# Mutational analysis of a nanobody against a bacterial DUF1330 domain-containing protein

Target, a bacterial DUF1330 domain-containing protein: MTARGYVIAHLRNVKFGPDVQRYMEQIEATFELFGGTWLIHGAASEIVEGDWPGDIVIIEFPTLSAARDWYSSPAYQAILSLRTGHMDSRVALVPGVPAGYRSAHTIAKLLAT

Starting nanobody: QVQLQESGGGLVQPGGSLRLSCIASGRTSSLSAVGWFRQVPGKERTFVSGISLDSGSTYYVNSVKGRFTISRDRAKNTVYLQMNSLKPEDTAVYYCAAQDADYASDYWGQGTQVTVSS

The predicted pose of the binder on its target:
């Protein structure tokens, strides 16, 4: 099975207003046809180590390429500034692990370098 | 305004095949993606497959990967879902949806029933 793709966002200094509200109302329609679903949507974090100001958002996609195609899609790009104009945000696209993944796979790779 | 019309559903035995069609009409030049969703009574619609009209990339939920193939015929404004090796858990109403590039919203068809039963 193909590994999933994740869009991970860290949002700080959110200035909620009409633009951010419209972004929140419209974003689901932009990722649905790419198979996106909410995994984490800004729930309050329990900080156990370090300093983590801001909110975490994670959208799960069937593949990394689906996440990439969504982010670059005209529909999403049309609402992007409704978010970026009103907060400090960092967004990354991250591949998940394949089925059957164990940490031994990564340990072996690291030891071989 | 875009209208989507699904066809090709029906009753089929496990292991059988169906091909769903989604014909788009109206102002279709602004569409950027088309996809298939399915819904079992009492549950939310879930993603099955999608195709980007810009890149041609295709996407599948893991449960159908290798069994279902999405494709398009640009000349006919039609998107197909070829469904092979059908299983009882594929039984659902299948909806076509299309994303408008100029407006962050989706268009939906009325659905076509697929029933996989021995």

All structures and binding effects described here are computational predictions, not experimental measurements.

Design 1. Asp100 in CDR3 of the nanobody (numbered sequentially along the chain) is mutated to Gly, and computed binding goes down sharply relative to the parent, the best design so far. Asp100 only grazes target Ala75, yet the mutant cannot be placed on the target with confidence. So faint a contact does not explain the loss, although glycine may make the loop too flexible to hold its shape. The starting sequence remains the parent.

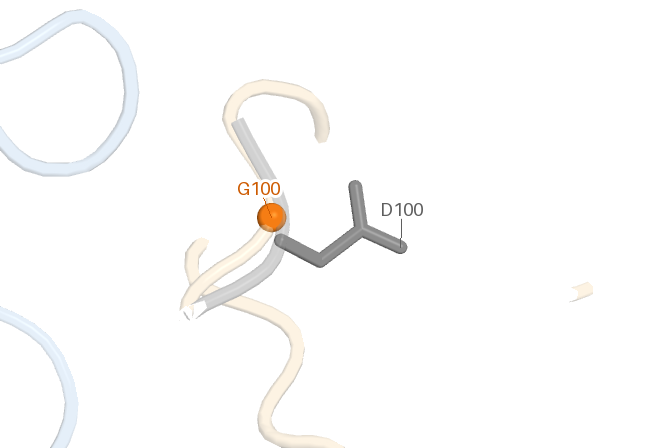
Asp100 to Gly, with the old side chain in gray and the new residue in orange; target residues, blue in close-ups, are too distant to be drawn here. Only one of the repeated predictions is pictured each time, with dashes for its possible hydrogen bonds; the description keeps to bonds found in a majority of the models.

Design 2. Mutating Asp106 to Thr in CDR3 makes the modelled interaction stronger. Asp106 rests against target Ala29 but holds its negative charge close to that of target Glu32. Threonine gives up the Ala29 packing and forms a hydrogen bond with Glu32, so the gain probably comes from replacing a repulsion with a favorable polar contact. This design becomes the parent.

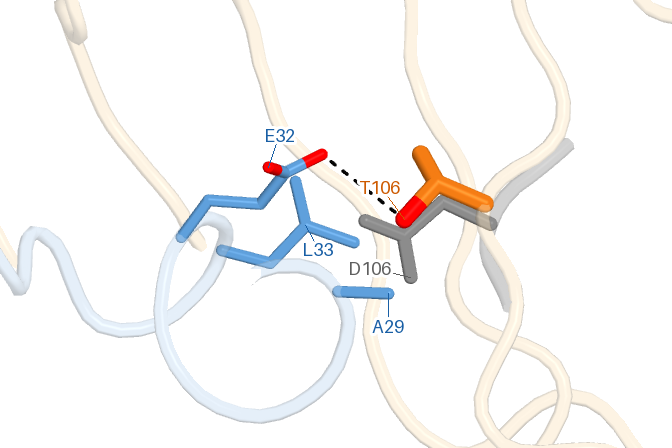
Asp106 to Thr, with target Ala29, Glu32 and Leu33.

Design 3. Gly50 to Asp, Ser57 to Ala and Tyr59 to Gly in CDR2 are combined with Ala101 to Tyr in CDR3. The design is far inferior by the score and has no reliable binding pose. In the parent, Tyr59 lies against target Phe34, Ala66 and Asp69 and hydrogen-bonds to Asp69. The other positions make only marginal contact with the target: Gly50 with Leu33, Ser57 with Asp69, and Ala101 with Pro74 and Ala75. Removing the tyrosine ring and placing a charge beside a leucine are both plausible causes, but their effects cannot be separated. None of the mutations is kept.

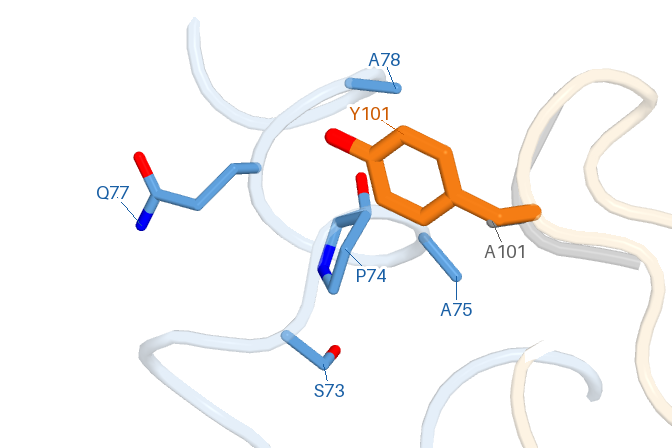
Ala101 to Tyr, overlaid on the parent's pose, with target Ser73, Pro74, Ala75, Gln77 and Ala78.

Design 4. With Tyr59 to Trp in CDR2, computed binding goes down. Tryptophan keeps the packing against target Phe34, Ala66 and Asp69, reaches target Pro62, and hydrogen-bonds to the backbone of target Leu33 instead of to Asp69. Elsewhere, nanobody Ala33 and Ala97 gain packing against target Phe34 and Leu33, respectively, and nanobody Ser55 picks up a hydrogen bond to Asp69. However, the bond between nanobody Thr106 and target Glu32 disappears. The larger ring appears to shift the interface, and the new contacts may not compensate for the lost hydrogen bonds. Tyr59 is retained.

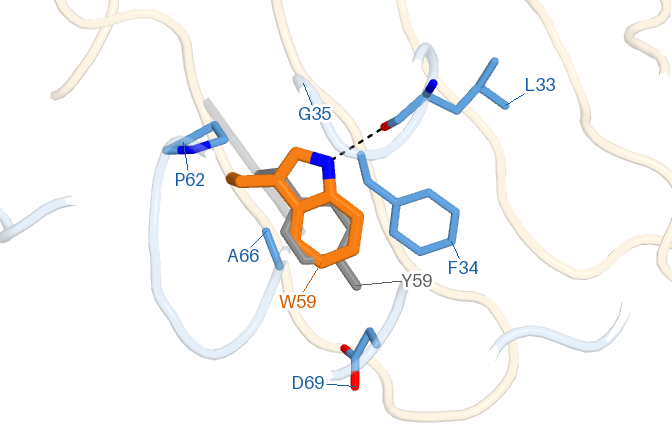
Tyr59 to Trp, with target Leu33, Phe34, Gly35, Pro62, Ala66 and Asp69.

Design 5. Tyr59 is mutated to Glu, and the modelled interaction gets much weaker, with no dependable placement of the nanobody. Glutamate lacks the aromatic surface that covers target Phe34 and Ala66. It would also present a negative charge to target Asp69, where tyrosine offers a hydrogen bond donor. Both changes are likely to contribute, and the parent is unchanged.

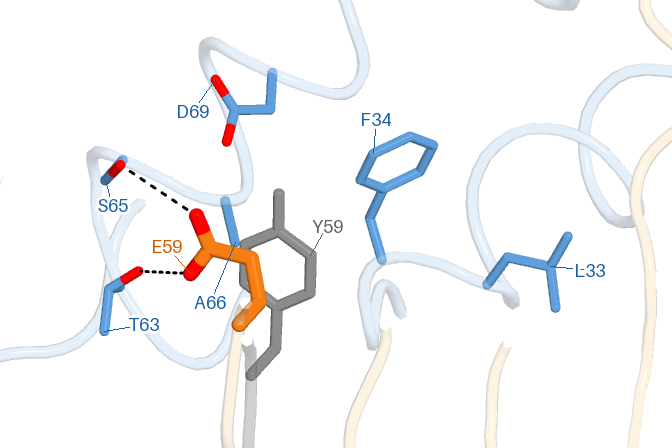
Tyr59 to Glu, with target residues including Leu33, Phe34, Ala66 and Asp69.

Design 6. Ala97 to Tyr, at the base of CDR3, gives a design that is far inferior by the score. The alanine lies just within reach of target Leu33, whereas the tyrosine mutant yields no trustworthy complex. Nanobody Ala33, Phe37 and Phe47 already surround this leucine, so there may be no room for another ring. Ala97 stays.

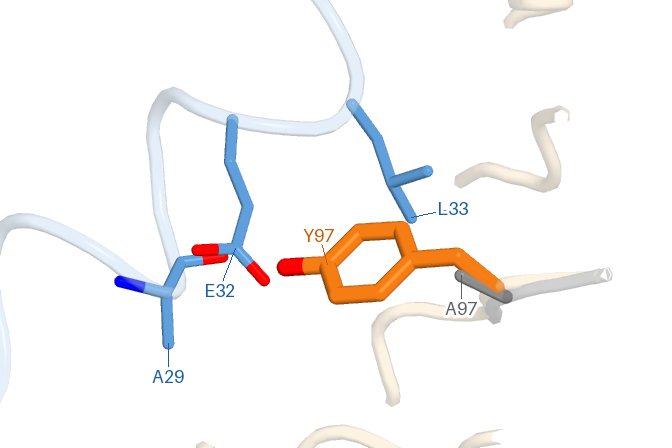
Ala97 to Tyr, overlaid on the parent's pose, with target Ala29, Glu32 and Leu33.

Design 7. When Thr106 in CDR3 is mutated to Asn, computed binding goes up. Asparagine preserves the hydrogen bond to target Glu32, adds one to the backbone of target Ala29 and packs against that alanine. Nanobody Ala97 also settles onto target Leu33. The neutral amide seems to recover the fit of the original aspartate against this helix, while donating hydrogen bonds where the acid brought an unfavorable charge. Asn106 is carried forward in the new parent.

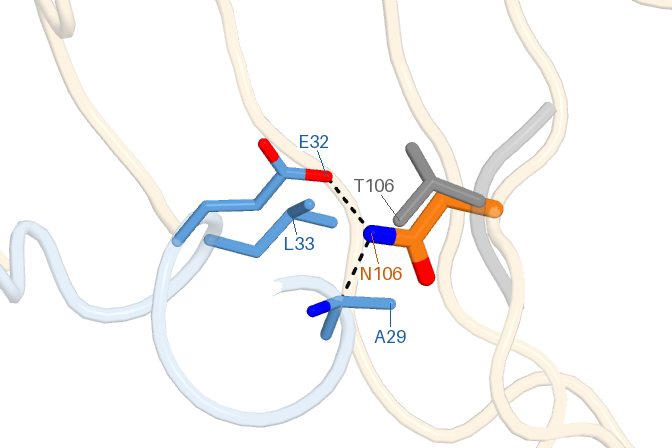
Thr106 to Asn, with target Ala29, Glu32 and Leu33.

Design 8. This design carries Val34 to Met in CDR1, Ser52 to Met in CDR2, and Ala104 to Tyr and Ser105 to Phe in CDR3. The modelled interaction gets far weaker, and the binding pose becomes uncertain. In the parent, Ala104 sits against target Gln26, Val34 and Ser105 brush target Leu33 and Ala29, respectively, and Ser52 has no consistent partner. Every mutation adds bulk, which could crowd the target helix or distort the loops, but no single one can be blamed. All are discarded.

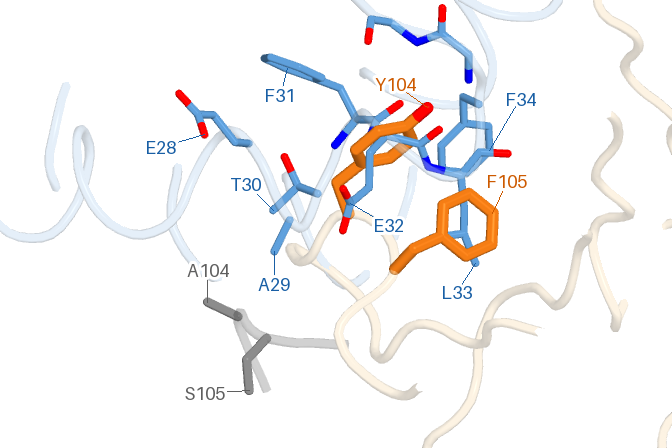
Ala104 to Tyr and Ser105 to Phe, overlaid on the parent's pose, with target residues Glu28 through Gly36.

Design 9. Ser52 to Val and Ser55 to Gly in CDR2 accompany Ser105 to Tyr and Asn106 to Ser in CDR3. Computed binding goes down steeply, and no well-defined complex is predicted. The parent's serines contribute little direct contact, with Ser55 only skimming target Asp69 and Ser105 target Ala29. Asn106, by contrast, hydrogen-bonds to target Glu32 and the Ala29 backbone. Its replacement is a likely contributor, although this design does not isolate it. The parent stands.

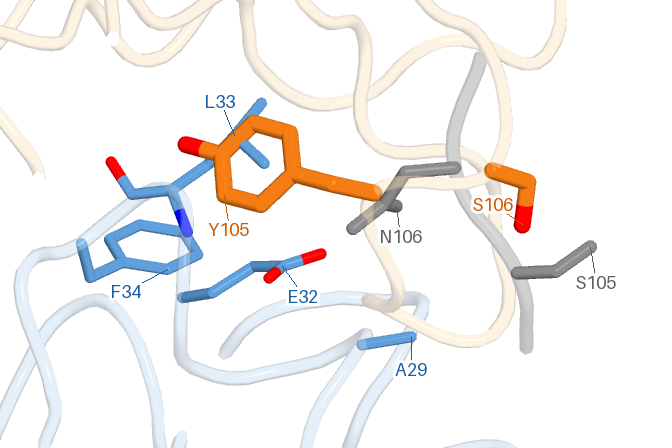
Asn106 to Ser and Ser105 to Tyr, overlaid on the parent's pose, with target Ala29, Glu32, Leu33 and Phe34.

Design 10. Asn106 to Ser on its own is far inferior by the score. Serine loses the hydrogen bonds and packing of asparagine, keeping only slight contact with target Ala29 and Glu32, and nanobody Ala97 no longer packs against target Leu33. Neutral polarity is evidently not enough: serine lacks the reach of asparagine, and also the methyl group that may help orient the hydroxyl of threonine. This mutation could by itself account for much of the loss in design 9. Asn106 is kept.

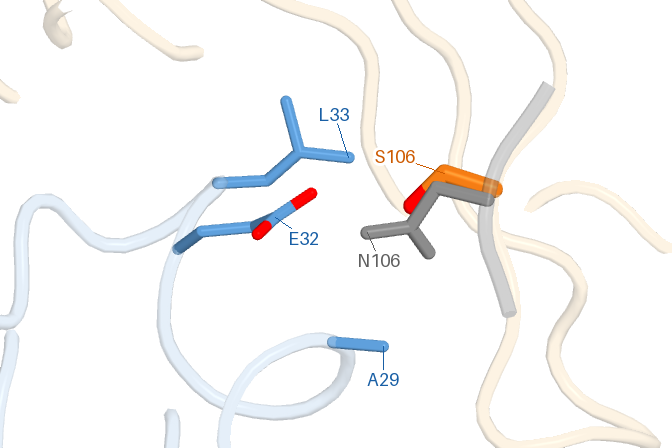
Asn106 to Ser, with target Ala29, Glu32 and Leu33.

Design 11. Ala33 to Val and Val34 to Thr in CDR1 are made together with Ser52 to Gly in CDR2 and Tyr103 to Thr in CDR3. The modelled interaction gets stronger. Whereas nanobody Ala33 packs against target Leu33 alone, valine also reaches target Phe34. The other positions behave as before: residue 34 grazes target Leu33, residue 103 grazes target Ala75, and residue 52 makes no persistent contact. Fuller coverage of the hydrophobic patch by Val33 is a reasonable explanation, but the gain can be assigned only to the set. All four mutations pass into the new parent.

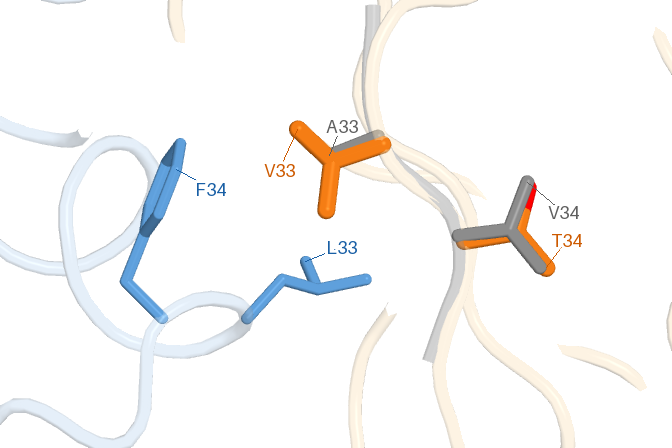
Nanobody Ala33 to Val and Val34 to Thr, with target Leu33 and Phe34.

Design 12. CDR3 receives Ala97 to Leu, Ala101 to Gly, Ala104 to Val and Ser105 to Gln, and computed binding goes down by a large margin. Leu97 still contacts target Leu33, Val104 adds target Ala75 to the existing Gln26 contact, and residue 105 has no stable partner before or after. Gly101, however, loses the packing of alanine against target Pro74. Nanobody Phe37 and Asn106 also lose their packing against target Leu33, as does framework Trp108 against target Glu32. The larger Leu97 may displace its neighbors, or glycine may loosen the loop; the design does not distinguish these possibilities. It is not carried forward.

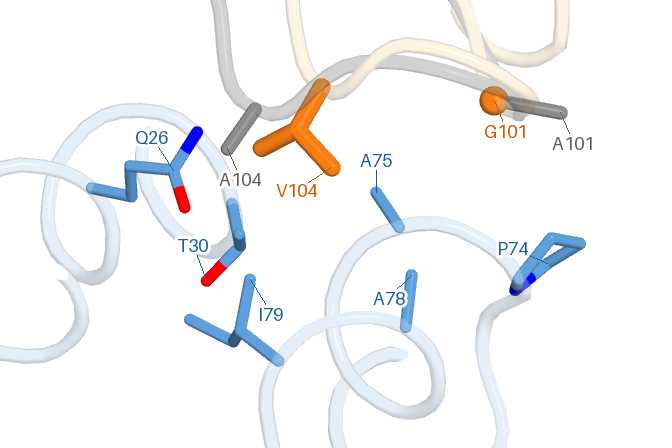
Ala104 to Val and Ala101 to Gly, with target Gln26, Thr30, Pro74, Ala75, Ala78 and Ile79.

Design 13. Ala104 to Thr in CDR3 leaves computed binding about the same. Both side chains rest against target Gln26, and the added hydroxyl finds no hydrogen bond partner on the target. The position appears to tolerate a small branched residue without benefiting from it. The parent keeps Ala104.

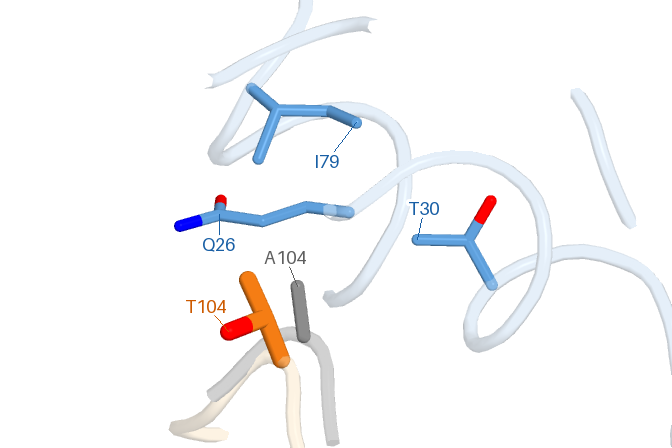
Ala104 to Thr, with target Gln26, Thr30 and Ile79.

Design 14. After mutation of Tyr59 to Met in CDR2, the modelled interaction gets much weaker. Methionine maintains contact with target Phe34 and Ala66 but loses both the packing and the hydrogen bond with target Asp69. Hydrophobic contact alone therefore seems insufficient at a site that suits a rigid ring tipped with a hydroxyl. The mutation is dropped.

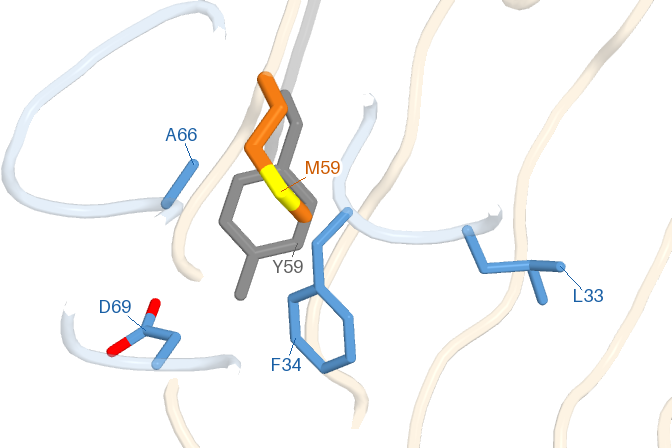
Tyr59 to Met, with target Leu33, Phe34, Ala66 and Asp69.

Design 15. The design with Thr103 to Ile in CDR3 is roughly level with the parent by the score. Threonine makes only glancing contact with target Ala75, and isoleucine has no consistent contact at all. The side chain probably lies too far toward the edge of the interface for its polarity to matter. Thr103 remains.

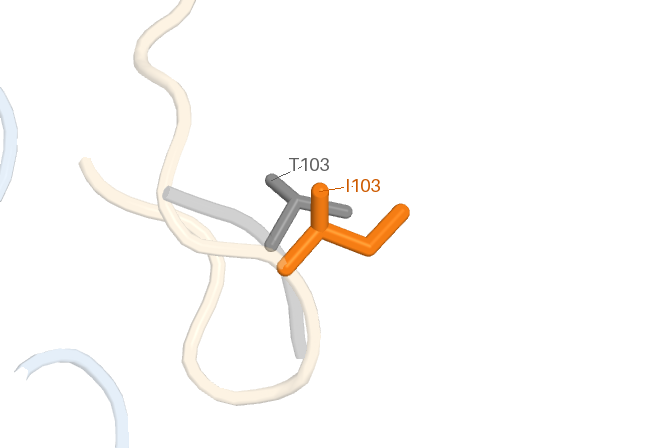
Thr103 to Ile, with no target residue near enough to be drawn.

Design 16. Thr34 to Val restores the starting residue at this CDR1 position, and the modelled interaction is essentially unchanged. The two similarly shaped side chains both touch target Leu33 only lightly. This suggests that Val34 to Thr contributes little to the gain in design 11, which more likely comes from among the other three mutations. The parent is retained.

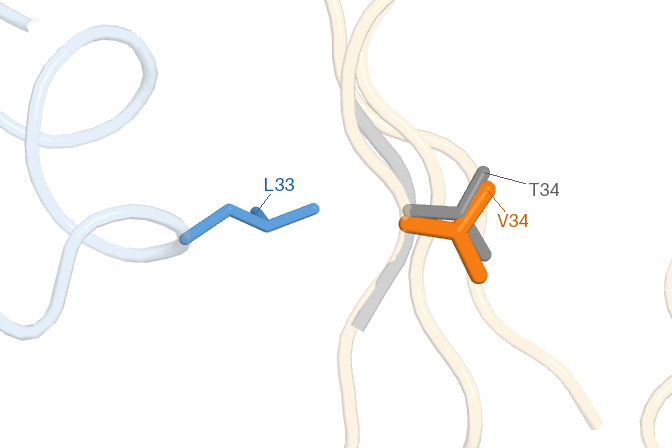
Thr34 to Val, with target Leu33.

Design 11 is the best overall and is far superior to the starting nanobody by the score, with a confidently predicted interface. Relative to the start, it carries Ala33 to Val, Val34 to Thr, Ser52 to Gly, Tyr103 to Thr and Asp106 to Asn.

Final nanobody: QVQLQESGGGLVQPGGSLRLSCIASGRTSSLSVTGWFRQVPGKERTFVSGIGLDSGSTYYVNSVKGRFTISRDRAKNTVYLQMNSLKPEDTAVYYCAAQDADTASNYWGQGTQVTVSS

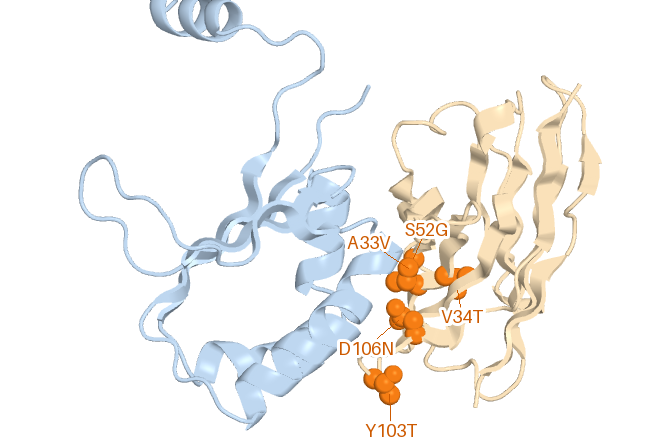
The final complex, with the target in pale blue, the nanobody in pale orange and the side chains that differ from the start as orange spheres.

The predictions favor a binder that covers the helical Leu33 and Phe34 of the target with closely fitting hydrophobic side chains, here Val33, Ala97 and the framework residues Phe37 and Phe47. The target's flanking acids are best met by neutral hydrogen bond donors of suitable shape. Among the residues tried, tyrosine is preferred at nanobody position 59, facing Asp69, and asparagine at position 106, facing Glu32 and the Ala29 backbone. Around this core, nanobody Gln99 hydrogen-bonds to the target backbone at Ala29 and Thr30, and small side chains at positions 101 and 104 meet target Pro74 and Gln26. Framework Asn62, Lys65 and Trp108 contact target Met1, Thr2 and Glu32, respectively, although neither the framework contacts nor Gln99 is tested by mutation.

Modest changes at nanobody positions 34, 103 and 104 make little computed difference. The predictions disfavor acidic side chains facing target Glu32 or Asp69 and, in the nanobody, tryptophan or methionine at 59, serine at 106, a bulky ring at 97 and glycine at 100.